Interviewer: The target is Darcynin, from an unclassified Rhizobacter.

Target sequence: MSRVHTFFMLLQATSHWRSLDAEQRAAFRERVLVLVFQNFPSLRLRQFETCASRWDTQCAEVAVWETPDLDEYHAAVEALHACEYFGRPYFEVINVIPTRGECWREDDFAVSQSCAL

Starting binder: SSNYITLKTLGEILKDLAEKVAPNLPEAVKKIKKEVDEEVEEAAEEVEDEEEEKKAVRQLMIYFIYEILALMREAEEEEEEEEEEEEEEEEEA

Here is the predicted structure of the unmutated complex.
């Protein structure tokens, strides 16, 4: 059975990204989706805009990465550094949370018990 | 803008994300949103400086991101079970 690795990436949208209009943002998102699909066929990337309405200078987005191959994740992140996504940048990484695909609370939350669900 | 977010901002992000990943499970979303509000408020009462807030943000982010992953899988399983049951009934009929 192949294991799928999931990464939750919390991103800060920069003023460069926020200065784009809706058509420019949609076009760039499409280019990123095409880049990922063509170069990393086992990798799934979903990105969610969030509404931090009282924090208009801290527009956060969440990227969820799923892949059976950690090297593919690494290569994809490097590819995004080569374009405006991380290169200009449009987004800066606040935090990255790797998961094991199950309830993972014991080692990182100071509770040493089996995952009870 | 900065690479640092507050507990309040984290709470808003997590609640919005829960709605977006599982729109077909509104009762589960409401439960997670209530838990987020409670944990953020409790953590905010204990935090006295920026270093403590940064640690609390990381700890809550890790915890709730696992809750969001579980919610995403539950939403996907719910949709798959309904589709499989419908296909089986058509084939049996």
């Amino acid at each position: 059975m192949s294991r799928v690795h999931t990464f939750f990436m919390l991103l800060q949208a920069t003023s460069h990204w926020r200065s784009l209009d809706a058509e420019q943002r949609a076009a760039f998102r499409e280019r990123v989706l095409v880049l990922v699909f063509q170069n990393f066929p086992s990798l799934r990337l979903r990105q969610f805009e969030t509404c931090a309405s009282r924090w208009d200078t801290q527009c956060a987005e969440v990227a969820v990465w799923e892949t059976p191959d950690l090297d593919e994740y690494h290569a994809a992140v490097e590819a995004l550094h080569a374009c405006e996504y991380f290169g200009r940048p449009y987004f800066e990484v606040i935090n990255v949370i790797p998961t094991r695909g199950e309830c993972w609370r014991e080692d990182d939350f100071a509770v040493s018990q089996s995952c009870a669900l | 803008s900065s690479n640092y977010i507050t507990l309040k901002t984290l709470g808003e992000i997590l609640k919005d994300l829960a709605e977006k990943v599982a729109p077909n499970l509104p009762e589960a979303v409401k439960k997670i949103k209530k838990e987020v509000d409670e944990e953020v408020e409790e953590a905010a009462e204990e935090v006295e400086d920026e270093e403590e807030e940064k640690k609390a943000v990381r700890q809550l982010m890790i915890y709730f991101i696992y809750e969001i992953l579980a919610l995403m899988r539950e939403a996907e399983e719910e949709e798959e079970e309904e589709e499989e049951e419908e296909e089986e009934e058509e084939e049996e009929a």

All structures and effects on binding here are computed estimates, untested by experiment.

What happens with S2K+K8D+I68F+R73L in the binder?

Designer: Binder I68 rests against target F8, while S2, K8 and R73 only graze the target. This candidate is strongly disfavored by the calculation and has no reliable pose. A larger side chain at 68 may crowd target F8, but any of the four mutations could contribute.

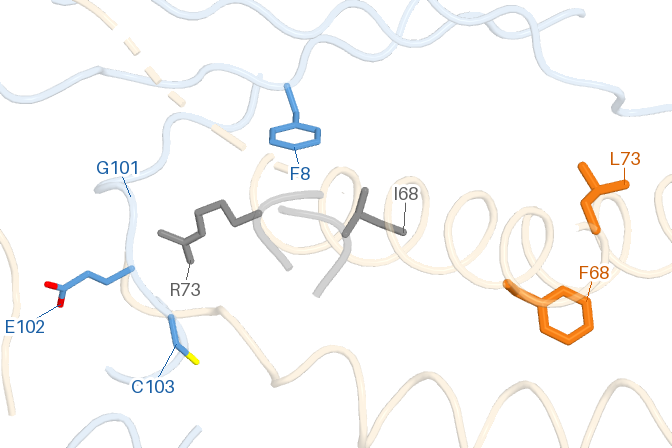
R73L and I68F near target F8, G101 and E102, with old side chains gray, new ones orange and target residues blue. Dashes in these pictures mark polar contacts in a single prediction; the text counts only contacts that most of the models share.

Interviewer: What about E46K+R58Q+I65F?

Designer: In helix 3, I65 lies against target F8 and I97, and R58 brushes target N95; E46 has no stable contact. The calculation strongly favors this candidate, which becomes the parent sequence. F65 keeps both partners, Q58 hydrogen-bonds to target N95, and K46 stays off the interface. The aromatic ring may cover the hydrophobic strand surface more fully, though its contribution cannot be separated from the others.

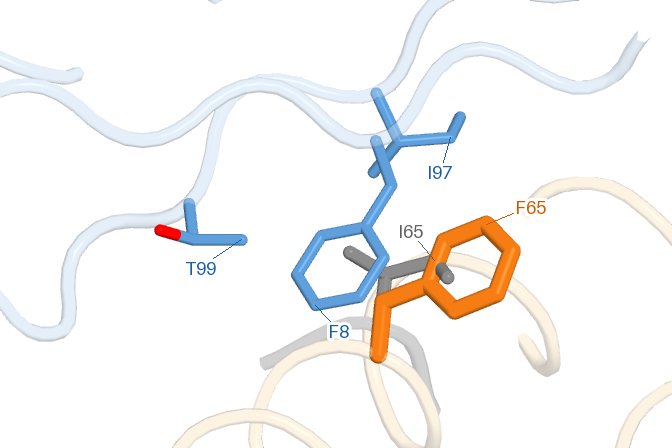
I65F beside target F8, I97 and T99.

Interviewer: How does L7P+M61R+F65I+E76D compare?

Designer: M61 touches target L10, N95 and I97, F65 covers target F8 and I97, and E76 forms salt bridges with target R44 and R46. L7 has no regular partner. The combination is heavily disfavored. The binder sits differently, with R61 at target V93, I65 on a patch including target Y73 and F86, and D76 hydrogen-bonded to target H5. Adding charge and removing a ring plausibly spoils the original hydrophobic face.

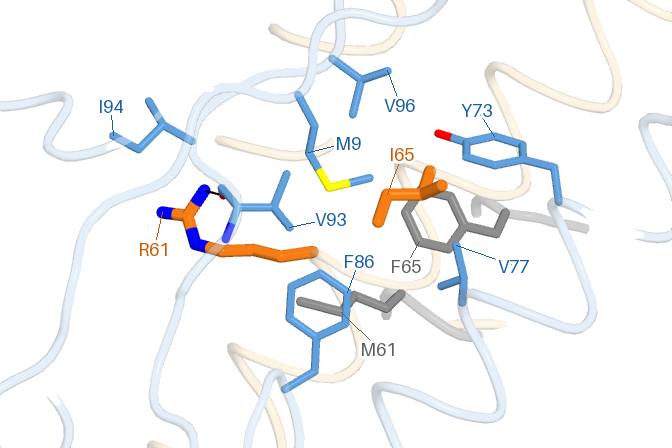
F65I and M61R with target M9, Y73, F86 and V93.

Interviewer: And T9Q+L69H+E76D?

Designer: T9 skims target S53, L69 leans on target T6 and F8, and E76 pairs with the two target arginines. This candidate is favored and becomes the parent sequence. Q9 meets target W55, D76 retains the salt bridges, and H69 keeps leucine's contacts while hydrogen-bonding to target T6. Binder Y66 loses target T99. Histidine may suit this spot by offering both a flat ring and polar nitrogens, although its effect is not isolated.

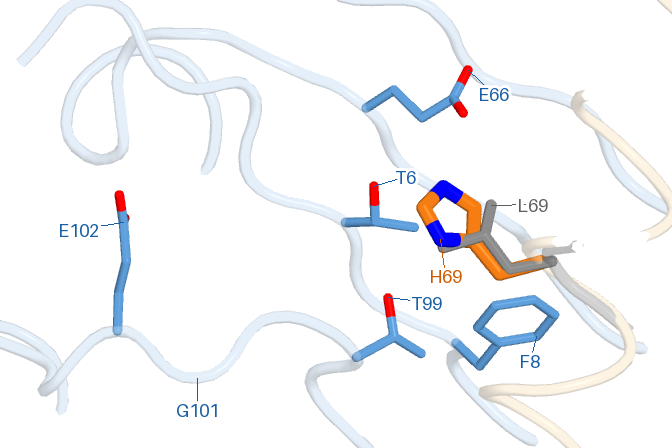
L69H near target T6, F8 and E66.

Interviewer: What does N3L+E42K+E48K do?

Designer: None of these residues consistently touches the target, yet the calculation sharply disfavors the candidate. No dependable pose emerges, and the contacts do not explain why.

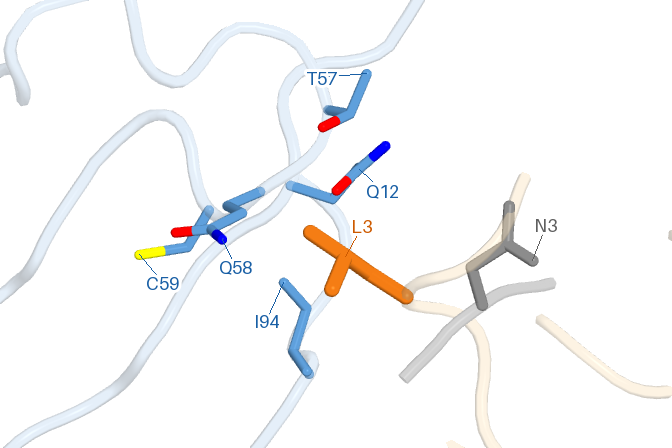
N3L with target Q12, Q58 and I94.

Interviewer: And N3L+E12P+E74A?

Designer: These positions also lack stable contacts. The set is strongly disfavored, with no clear placement. It shares N3L with the previous candidate, which suggests a cause without establishing one.

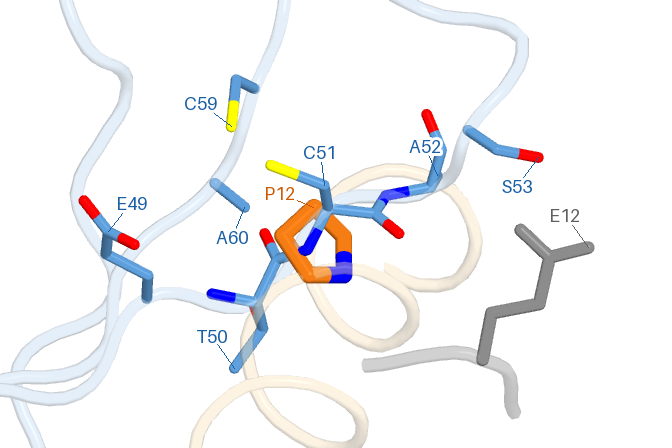
E12P near target T50, C51 and A52.

Interviewer: How does N3D+I68L+D76L fare?

Designer: N3 is off the interface, I68 contacts target F8, and D76 pairs with target R44 and R46. The calculation heavily disfavors this one, leaving its pose uncertain. Leucine cannot form salt bridges, a likely cost beside two arginines.

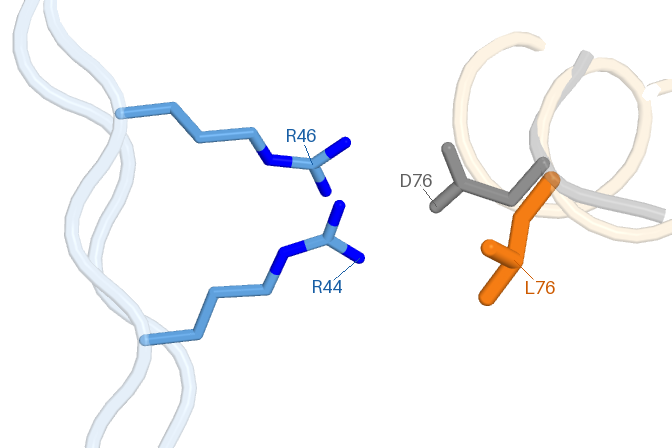
D76L beside target R44 and R46.

Interviewer: What about I5V+F65M+I68V+D76E?

Designer: I5 grazes target L10, F65 and I68 share target F8, and D76 holds the salt bridges. This is strongly disfavored and yields no trustworthy pose. Glutamate at 76 makes those bridges in earlier designs, so reduced hydrophobic coverage seems the likelier explanation.

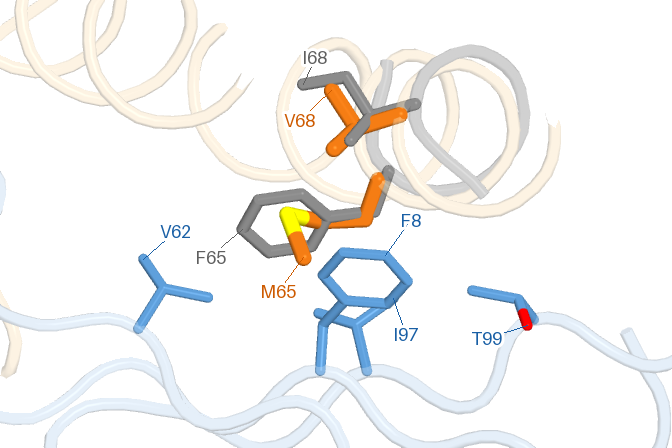
F65M and I68V near target F8, V62 and I97.

Interviewer: Where does N3L+K8R+E12P+E83Q land?

Designer: All four original residues lack a lasting target partner. The candidate is greatly disfavored, with no settled binding mode. N3L and E12P both recur, but the contacts offer no explanation.

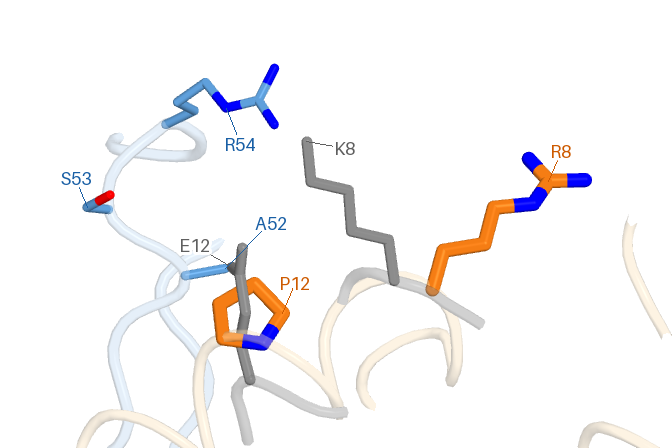
E12P and K8R with target A52, S53 and R54.

Interviewer: And K8R+E12F+F65W?

Designer: Only F65 engages the target, at F8 and I97. The calculation strongly disfavors the change and cannot place the binder reliably. Tryptophan may be too bulky where phenylalanine fits, though the two helix 1 mutations could also matter.

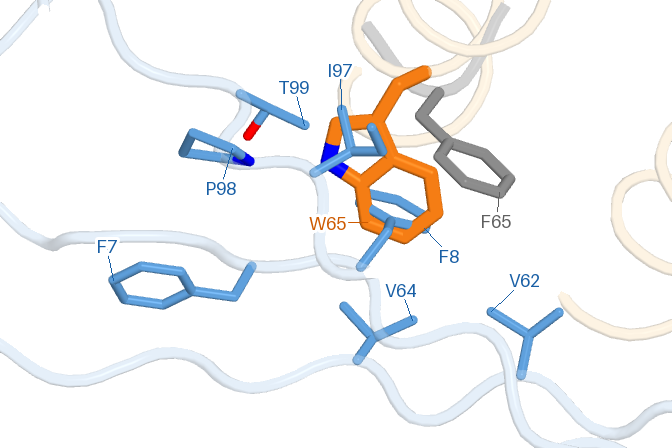
F65W among target F8, V62 and I97.

Interviewer: What comes of Q9F+I13M+H69Y+D76Q?

Designer: Q9 touches target W55, I13 meets target L10, T50 and A60, H69 bonds to target T6, and D76 pairs with the arginines. This candidate is heavily disfavored, its pose unresolved. Glutamine removes the charge at 76, and tyrosine may not reproduce histidine's hydrogen-bond geometry.

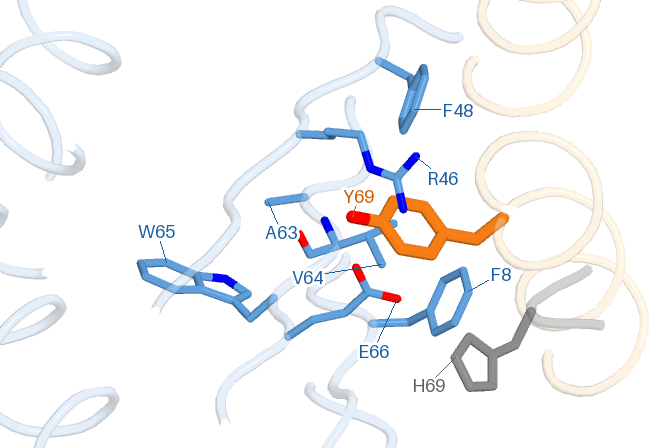
H69Y near target F8, V64 and E66.

Interviewer: How about D16L+L17R+F65Q?

Designer: D16 rests on target T50, L17 nestles among target F8, F48 and V62, and F65 covers target F8 and I97. The calculation disfavors this by a wide margin, giving no credible pose. Burying arginine and glutamine against nonpolar side chains probably costs their hydrogen bonds to water without replacing them.

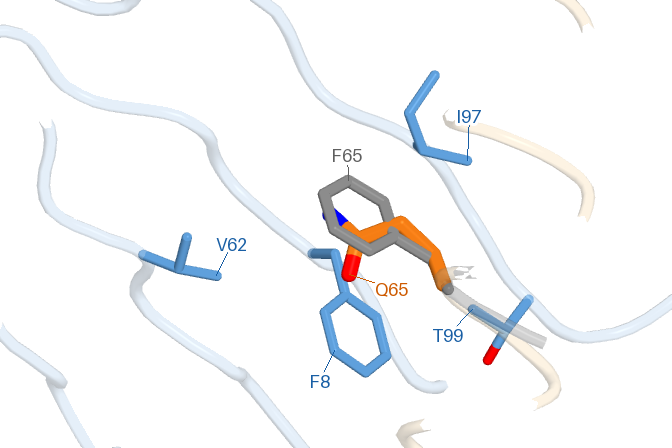
F65Q with target F8, V62 and I97.

Interviewer: And S2P+E12P+D16V+E45K?

Designer: S2 brushes target Q12 and D16 sits on target T50, while E12 and E45 lack stable contacts. Favored by the calculation, this becomes the parent sequence. V16 keeps target T50, P12 grazes target A52, and P2 and K45 have no regular partners. Binder I5 gains target L10 as I13 loses it, Q9 trades target W55 for Q58, and L17 adds target T50. Valine may suit threonine's methyl group better than aspartate does, but no mutation earns sole credit. Proline often disrupts helices, yet is tolerated at 12 here.

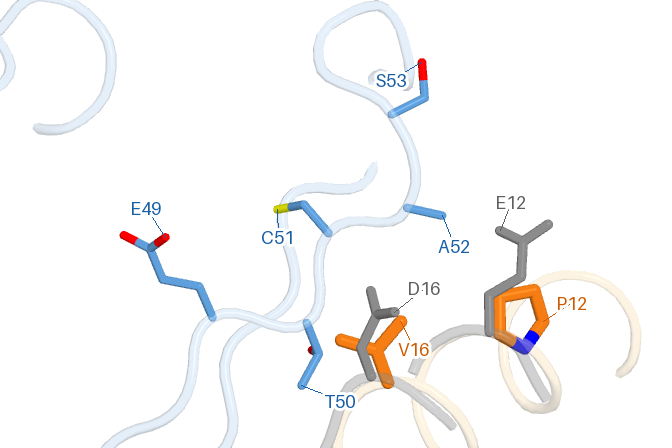
D16V and E12P beside target T50, C51 and A52.

Interviewer: What does P12G+L17V+K20L give?

Designer: P12 skims target A52, and L17 contacts target F8, F48, T50 and V62. K20 lies along target F48 and E49, hydrogen-bonding to the latter's backbone. The result is strongly disfavored, without a convincing pose. Valine may be too short at 17, and a leucine side chain cannot donate a hydrogen bond.

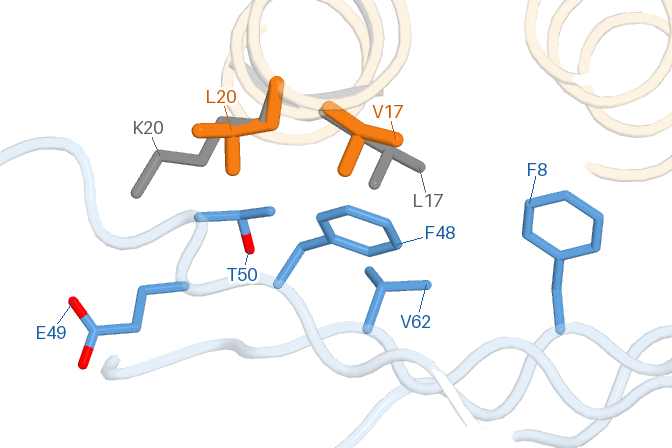
L17V and K20L near target F48, E49 and V62.

Interviewer: What about Q9V+L17Q+I62L?

Designer: Q9 touches target Q58, L17 occupies its hydrophobic patch, and I62 meets target I97. The calculation sharply disfavors the trio, and no firm pose results. A polar amide at 17 is a plausible cause.

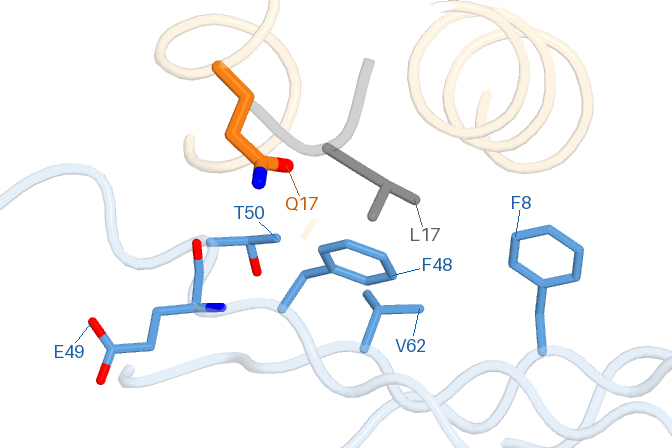
L17Q among target F8, F48 and V62.

Interviewer: And N3L+A44V+E81A?

Designer: N3 lightly touches target I94; the others have no stable partners. This candidate is heavily disfavored and cannot be placed with confidence. Every candidate containing N3L fares similarly, for reasons the contacts do not reveal.

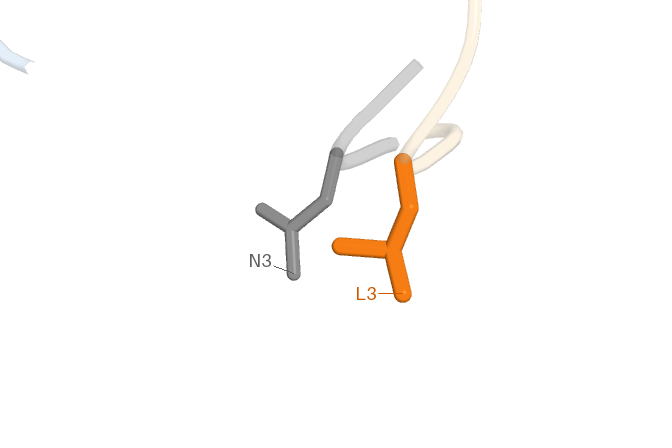
N3L, with no target residue near enough to draw.

Interviewer: How does L17Y+Q58N+Y66P compare?

Designer: L17 sits by target F8 and F48, binder Q58 bonds to target N95, and Y66 leans on target R100. The calculation strongly disfavors it, with no dependable pose. Tyrosine may overfill the site at 17, asparagine may fall short of its partner, and proline may distort helix 3.

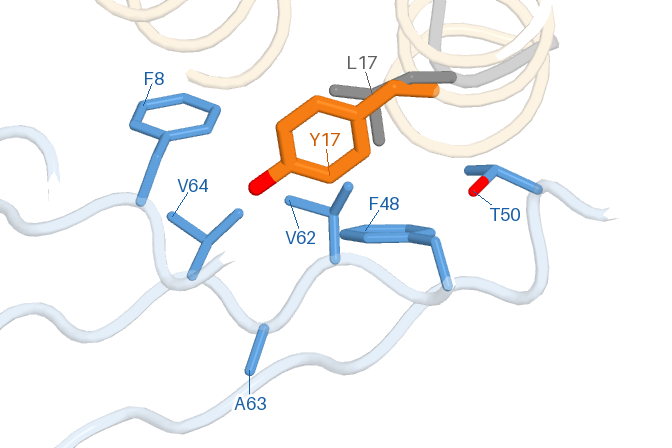
L17Y with target F8, F48 and V62.

Interviewer: What happens with N3D+I5M+L17Q+K20E?

Designer: N3 grazes target I94, I5 contacts target L10 and I94, and L17 and K20 share target F48. The set is greatly disfavored, its placement uncertain. Position 17 again turns polar, and glutamate at 20 might repel target E49.

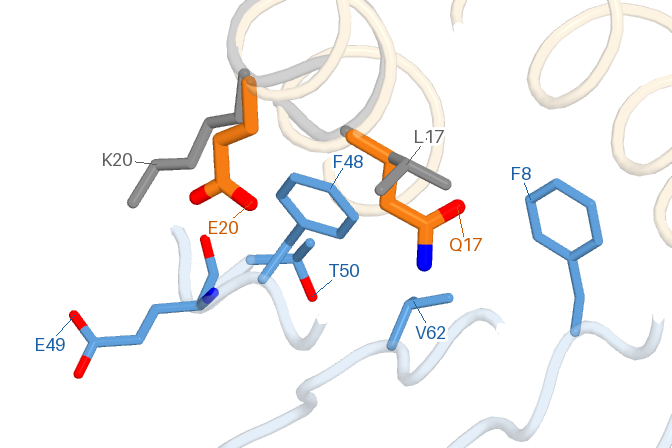
L17Q and K20E near target F48, E49 and T50.

Interviewer: And S1A+Q9D+V21Y+F65T?

Designer: S1 has no regular partner, Q9 meets target Q58, V21 touches target F48, and F65 spans target F8 and I97. This is strongly disfavored by the calculation and lacks a reliable pose. Threonine probably covers too little at 65, while tyrosine at 21 may crowd target F48.

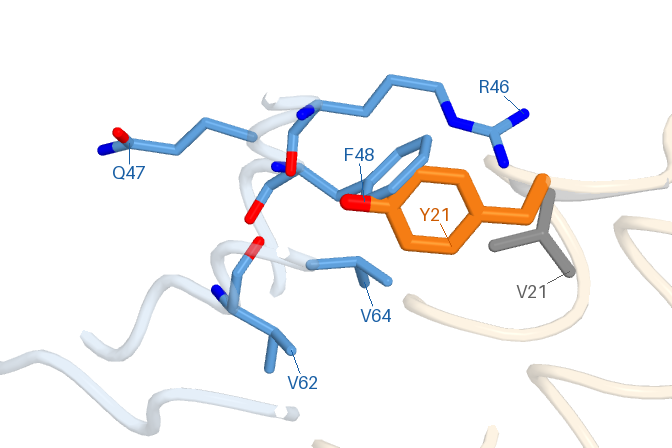
V21Y beside target R46, F48 and V64.

Interviewer: Which design comes out best overall?

Designer: The parent sequence carrying E46K+R58Q+I65F, T9Q+L69H+E76D and S2P+E12P+D16V+E45K. It is strongly favored over the start, with a confidently predicted interface.

Final binder: SPNYITLKQLGPILKVLAEKVAPNLPEAVKKIKKEVDEEVEEAAKKVEDEEEEKKAVQQLMIYFFYEIHALMREADEEEEEEEEEEEEEEEEA

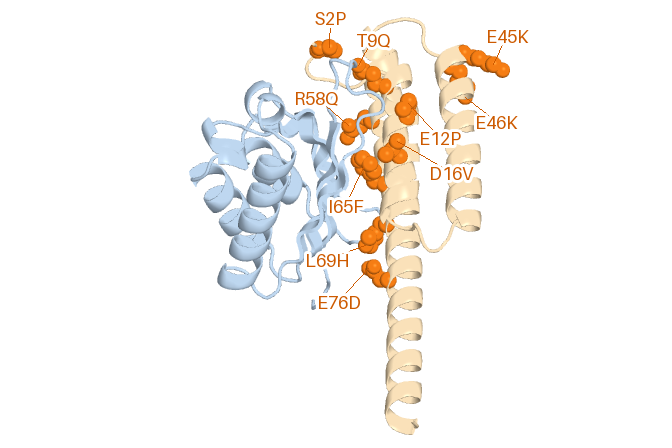
The final complex, with the target pale blue, the binder pale orange and side chains that differ from the start as orange spheres.

Interviewer: What does this target want from a binder?

Designer: The predictions favor two helices laying hydrophobic side chains across the target's strands, especially F8, L10, F48, V62 and I97. Binder helix 1 supplies I13, V16, L17 and V21, helix 3 supplies M61, I62, F65, I68 and M72, and I5 adds a loop contact. Size appears to matter, since every candidate replacing leucine at 17 or phenylalanine at 65 is disfavored.

Around that core, they favor matched polar partners: binder K20 for the backbone of target E49, binder Q58 for target N95, binder H69 for target T6, and an acidic residue at 76 for target R44 and R46.

They argue against polar, shortened or oversized side chains at 17 and 65, losing the charge at 76 and, less explicably, replacing binder N3. Because the mutations always come in groups, each single-position preference remains an inference.